Client: Which surface of the target does the binder cover?

Consultant: It lies across a helix and the loop that follows it, and reaches neighbouring strands, another loop and another helix. The target is the putative basic proline-rich protein from Microthrix, possibly just one domain of it.

Client: Here is the target sequence: MAELNVLAARVDLRVGAAGSLKAKRAALRPLLDRLANRKELSVAEIDHQDSWQLACLGLAVVATTPGRCQELMDSAERMVWSRPEIEVLGFTTWWLETD

And here is the starting design, a 92-residue minibinder: EEFLYAALEDPELSEEIKDTARAVLSSLRYWRRFRDEITPEELEDFKDNLAYARAKMEAGLDDEAFTPKDRAAHRRLFREFTRFYDYVQALR

Structure prediction before any mutation:
Amino acid sequence: MAELNVLAARVDLRVGAAGSLKAKRAALRPLLDRLANRKELSVAEIDHQDSWQLACLGLAVVATTPGRCQELMDSAERMVWSRPEIEVLGFTTWWLETD
Amino acid sequence: EEFLYAALEDPELSEEIKDTARAVLSSLRYWRRFRDEITPEELEDFKDNLAYARAKMEAGLDDEAFTPKDRAAHRRLFREFTRFYDYVQALR
């Protein structure tokens, strides 16, 4: 009984004290690199690429069980919240329906 | 923690100082929310993140663009953050 389990997230962020797009990207890069190193996690910046302060990330995890998906997303959320220079404005998750 | 909220509401403080206050609050919120469930690896990551933030605050201690009020607030934020930083760095 194999079921595809995909848990997605939209992450809305504010990067503090960024005076330029370069400064914003430098603050985000360590977070993005850490997230991208997780084999079971996909991450992309999906909005606000031209904003000095705002960023929106899309996350998705695929795993063999719903519990494992939740563990992976919980770990990603802790990683996102652990950056003092990044303010989390929202972290919303949902399960993607599969056929 | 009352100083942090007072700084955020003060219209005479720059947005840069307010962003610094938000970073201190964000660090305290992370600890309060997750301290009982983080792994040793996640604790080491948090220590590294705090070290980066503290170094950035330290670099700002000599920022000539700050007004005297900004500079005083920044110094107080740095002291408070350093106390929290030292506490976390000592954990295993």

Consultant: Its second and third helices face the target. All structures and binding effects here are inferred by computation, not observed. Each variant is compared with the template, the best design so far.

Client: What does S26G do? Binder Ser26, in helix 2, just grazes target Pro84 and Ile86.

Consultant: The variant ranks worse. Gly26 keeps no steady contact with the target. Losing the side chain probably costs a little packing, and glycine may also loosen the helix.

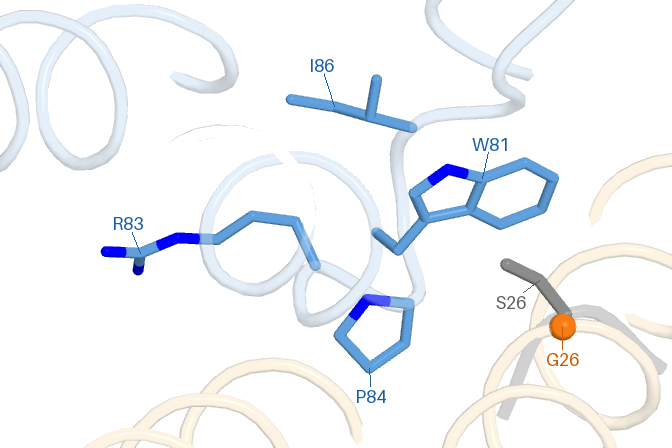
S26G near target Trp81, Arg83, Pro84 and Ile86, with the old side chain gray, the new one orange and target residues blue. Throughout, dashed lines are the polar contacts of just the one model drawn; the discussion ignores those that don't recur across predictions.

Client: And N49F? Binder Asn49, in helix 3, hydrogen-bonds to target Ser82, including its backbone, and to Arg83, which it also rests against.

Consultant: It is predicted to bind far more weakly, with no reliable placement on the target. Phenylalanine cannot replace the amide's hydrogen bonds, and its ring may be too bulky here.

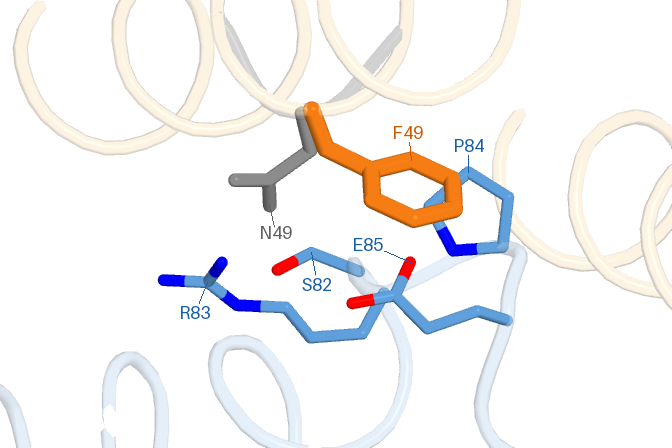
N49F laid onto the template's pose, with target Ser82, Arg83, Pro84 and Glu85.

Client: In helix 2, binder Tyr30 lies against target Arg78, Trp81 and Ser82. What happens with Y30Q?

Consultant: The modelled interaction gets much weaker, and the binder's position becomes uncertain. A flexible, polar glutamine is likely a poor substitute for a broad ring covering this face of the target helix.

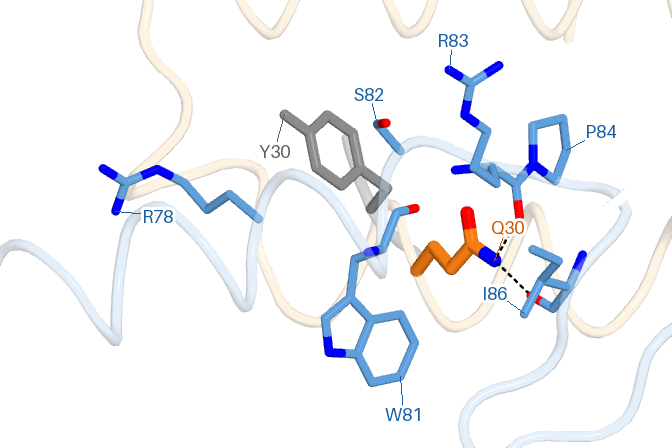
Y30Q beside target Arg78, Trp81, Ser82, Arg83, Pro84 and Ile86.

Client: How about D19L? Binder Asp19, in helix 2, forms a salt bridge with target Arg14, touches Gly16 and Ala17, and hydrogen-bonds to the Ala17 backbone.

Consultant: That comes out behind in the prediction, without a dependable pose. Leucine offers neither charge nor a hydrogen-bond acceptor, which suggests this spot prefers a polar, probably acidic, partner.

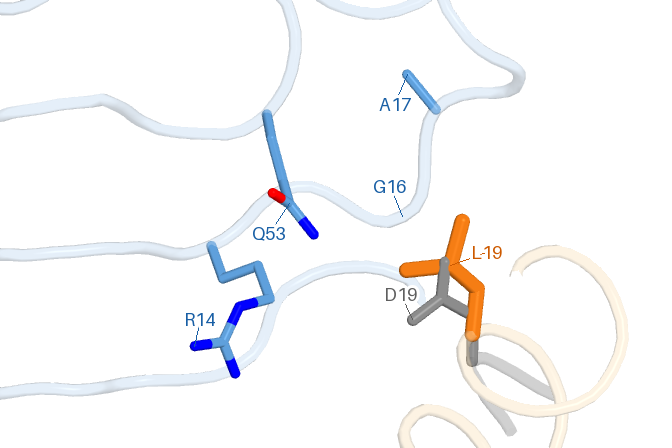
D19L with target Arg14, Gly16, Ala17 and Gln53.

Client: E37D shortens a binder loop residue that only brushes target Arg78. How does it fare?

Consultant: It ranks far worse, and no convincing pose emerges. The charge is unchanged and the old contact was faint, so the contacts don't explain this. Aspartate might alter the shape of the loop.

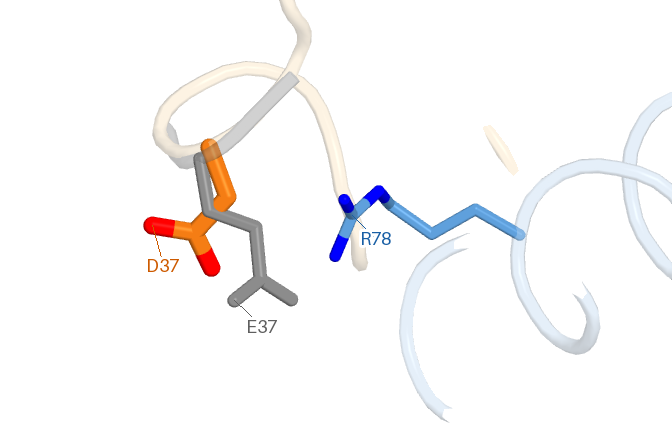
E37D next to target Arg78.

Client: What about S27A, where the binder's helix 2 serine lightly touches target Pro84?

Consultant: This variant is predicted to bind more tightly and becomes the template. Ala27 settles against Pro84, as does binder Ser26 now. A methyl group plausibly suits the nonpolar proline ring, and alanine also favors a helix.

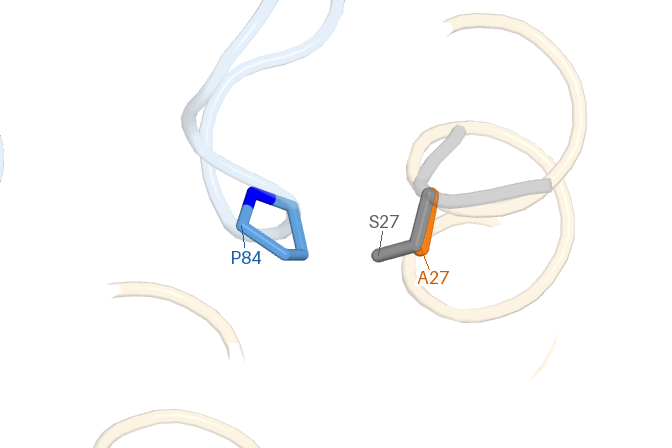
S27A beside target Pro84.

Client: Binder Ala23, a turn earlier, also sits against target Pro84. What comes of A23L?

Consultant: The prediction is about level, so Ala23 stays. Leucine keeps the Pro84 contact and reaches target Glu85. There seems to be room, but extra hydrocarbon beside a charged residue may offer little.

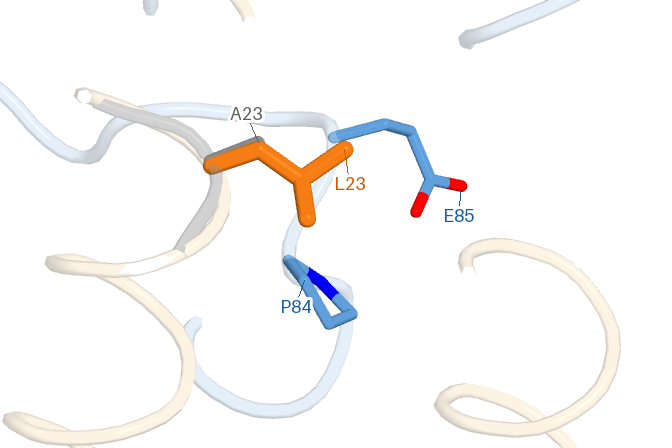
A23L with target Pro84 and Glu85.

Client: And E42P? In the template, binder Glu42 in helix 3 lies along target Arg78 and forms a salt bridge with it.

Consultant: It comes out far behind in the prediction, with no trustworthy binding pose. Proline removes the charge pairing and can distort a helix, and this variant cannot separate those effects.

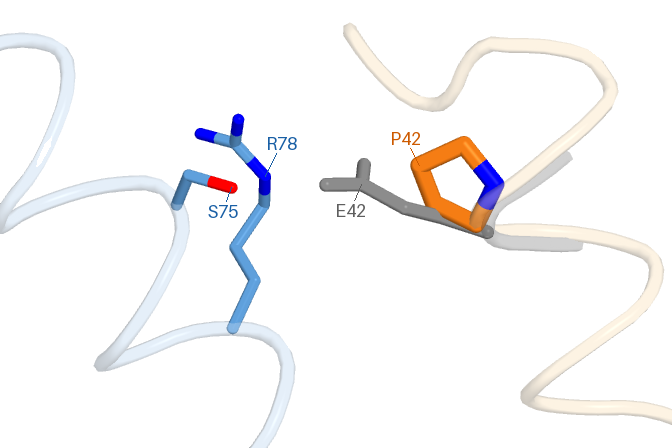
E42P near target Ser75 and Arg78.

Client: What does F34Q do? Binder Phe34, in helix 2, presses against target Arg78 and Trp81.

Consultant: Predicted binding is much weaker, and the binder finds no well-defined position. As at binder position 30, the likely loss is a flat ring that fits against tryptophan and the long arginine side chain.

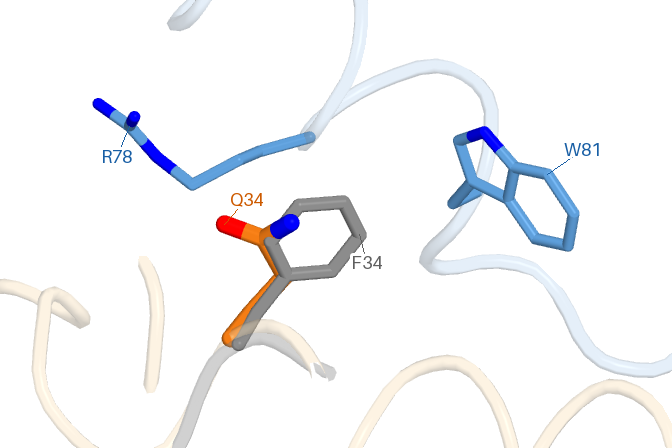
F34Q laid onto the template's pose, with target Arg78 and Trp81.

Client: Binder Ser26 now rests on target Pro84. How does S26N compare?

Consultant: The modelled interaction gets stronger, and Asn26 joins Ala27 in the template. It hydrogen-bonds to the Pro84 backbone and packs against both Pro84 and target Glu87. The longer side chain apparently reaches a backbone group that serine leaves unused.

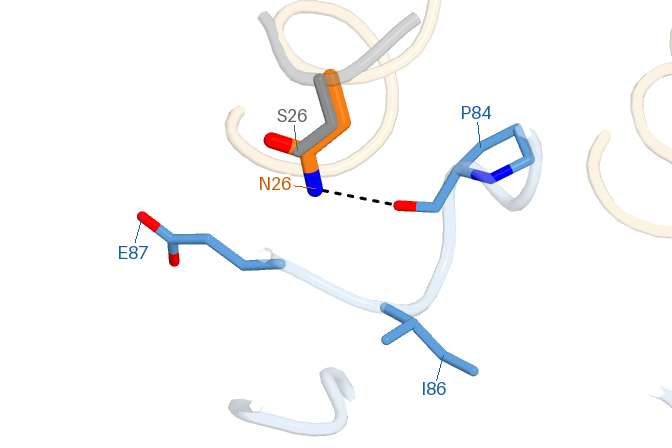
S26N with target Pro84, Ile86 and Glu87.

Client: In this template, binder Glu37 lies against target Arg78 and makes a salt bridge to it. What happens with E37K?

Consultant: It ranks about the same, and Glu37 is kept. Lys37 only skims Arg78, so the salt bridge appears dispensable. Since lysine is tolerated and aspartate was not, length or loop shape may matter more than charge, though the templates differed.

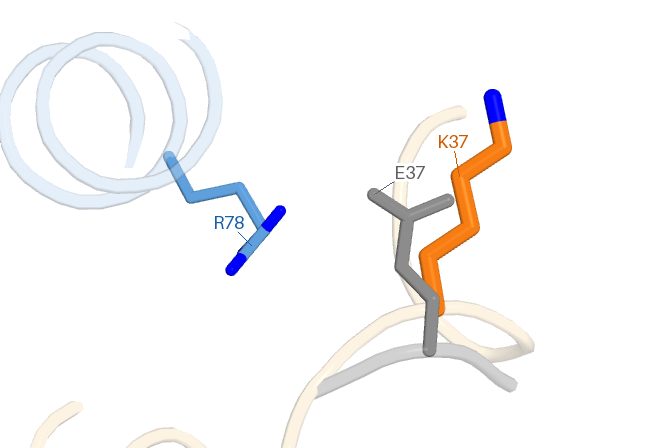
E37K beside target Arg78.

Client: What about L4P? Binder Leu4, in helix 1, has no lasting contact with the target.

Consultant: It comes out ahead in the prediction and is carried forward. Pro4 makes no steady contact either, and binder Asn49 loses its hydrogen bond to target Arg83. The contacts don't account for the gain. Proline is often tolerated near the start of a helix, so an effect on the binder's own fold is possible.

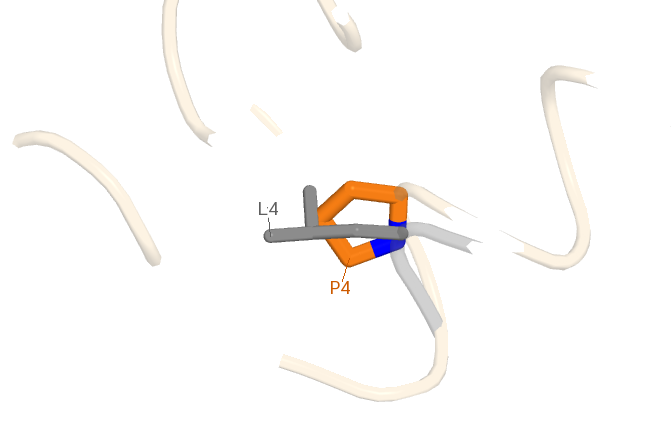
L4P, with no target residue close enough to be drawn.

Client: E42L replaces the binder glutamate that packs and pairs with target Arg78. What is the result?

Consultant: The variant is predicted to bind far more weakly. Leu42 still lies against Arg78, but the salt bridge is gone, as is the one from binder Arg33 to target Glu77. Binder Asn26 trades packing on target Glu87 for a hydrogen bond, while binder Asp45 and Asn49 gain hydrogen bonds to target Ser82 and Arg83, respectively. These evidently don't compensate, which suggests position 42 needs its charge.

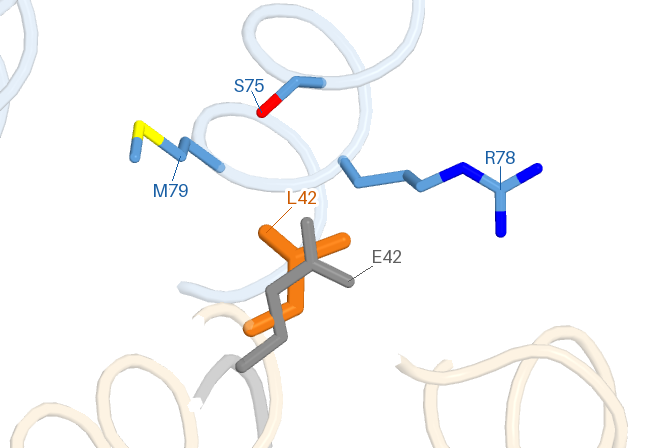
E42L with target Ser75, Arg78 and Met79.

Client: Binder Tyr52, in helix 3, now makes only glancing contact with target Glu85. How does Y52H do?

Consultant: The modelled interaction is essentially unchanged, so the template stands. His52 has no steady target contact, implying that the tyrosine contributes little.

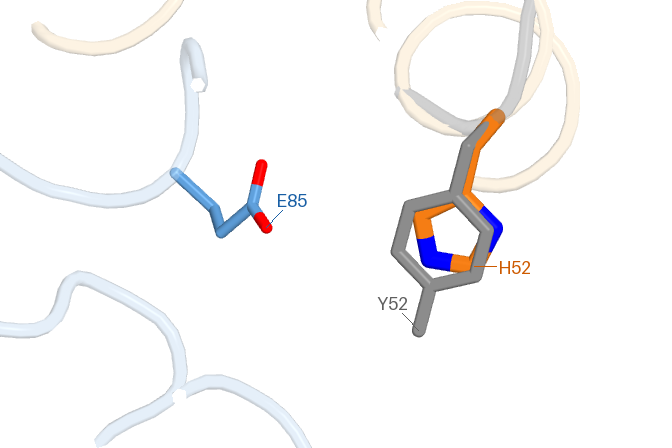
Y52H near target Glu85.

Client: And Y52Q, which removes the ring from that same light contact with target Glu85?

Consultant: It also ranks about level, and Tyr52 remains. Gln52 just brushes target Arg83. Unlike binder positions 30 and 34, this peripheral site seems not to need an aromatic residue.

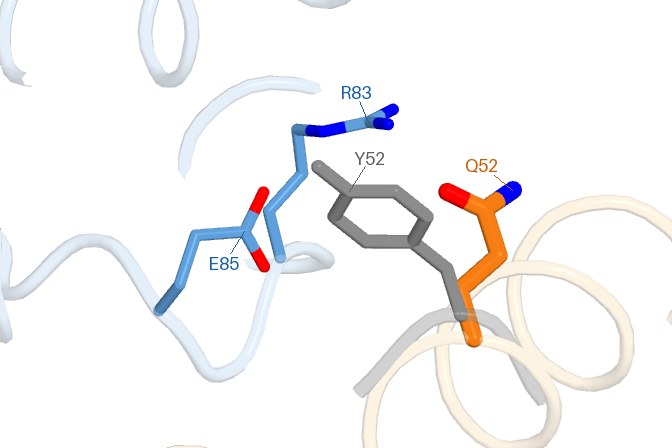
Y52Q with target Arg83 and Glu85.

Client: What does E42V do to binder Glu42's packing and salt bridge with target Arg78?

Consultant: It falls far behind in the prediction. Val42 holds no steady target contact. Binder Glu37 stops packing on Arg78 and binder Asn26 on target Glu87, although binder Asn49 regains its bond to target Arg83. Proline, leucine and valine all lack the carboxylate, the likeliest common cause of their losses.

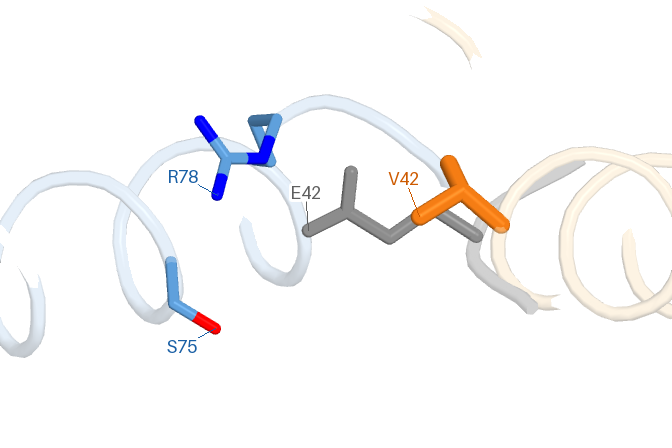
E42V near target Ser75 and Arg78.

Client: How about D19E? Binder Asp19 currently touches target Gly16 and Ala17 and hydrogen-bonds to the Ala17 backbone.

Consultant: Predicted binding is about the same, so Asp19 stays. Glu19 keeps the packing and swaps the backbone bond for a salt bridge with target Arg14. Binder Glu41 also pairs with target Arg34, and binder Asn49 bonds to target Arg83. Either acid seems able to find a polar partner here, which leucine could not.

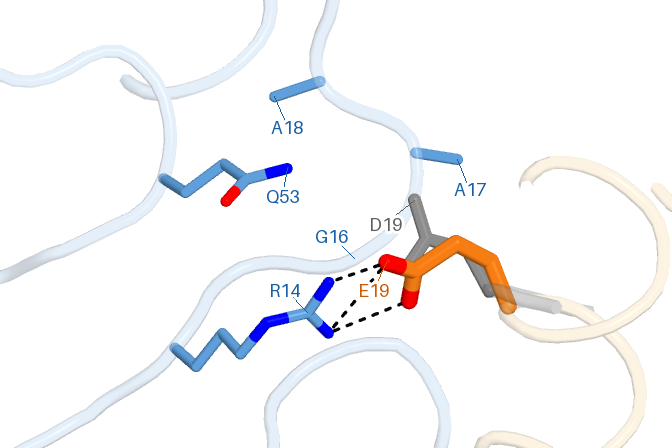
D19E with target Arg14, Gly16, Ala17, Ala18 and Gln53.

Client: What happens with A27S, restoring serine where binder Ala27 sits against target Pro84?

Consultant: It ranks about the same, and Ala27 is retained. Ser27 only grazes Pro84, but binder Asn26 gains a hydrogen bond to the backbone of target Ile86. That may offset the lost packing, so alanine's earlier advantage seems to depend on its surroundings.

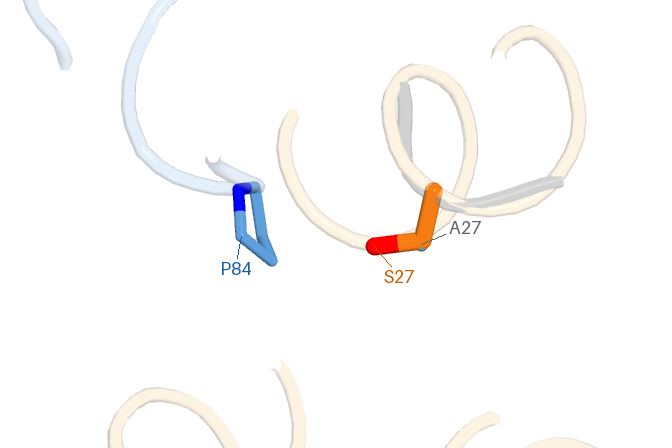
A27S beside target Pro84.

Client: Which design is best overall?

Consultant: The template carrying S27A, S26N and L4P. It ranks far better than the start, and its interface is predicted with confidence.

Its sequence is: EEFPYAALEDPELSEEIKDTARAVLNALRYWRRFRDEITPEELEDFKDNLAYARAKMEAGLDDEAFTPKDRAAHRRLFREFTRFYDYVQALR

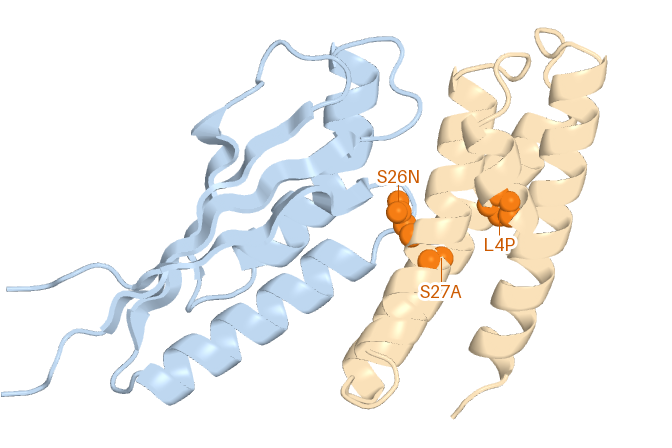
The whole final complex, with the target pale blue, the binder pale orange and the side chains that differ from the start as orange spheres.

Client: So what does this target want from a binder?

Consultant: The predictions favor aromatic rings at binder positions 30 and 34, covering target Trp81 and its neighbours Arg78 and Ser82. They favor glutamate at binder position 42 to pair with target Arg78, and a compact amide at 49 to hydrogen-bond with target Ser82. Around target Pro84, they favor binder Asn26 reaching the backbone, with a small residue at 27. Either acid suits binder position 19, near target Arg14 and Ala17.

Binder Arg33 and Asp45 also form salt bridges, with target Glu77 and Arg34 respectively, but their importance is untested. Binder positions 23 and 52 tolerate the changes tried, and Pro4 is favored for reasons the interface doesn't reveal.

The predictions argue against glutamine in place of the central rings, nonpolar residues at binder positions 19, 42 and 49, glycine at 26 and aspartate at 37.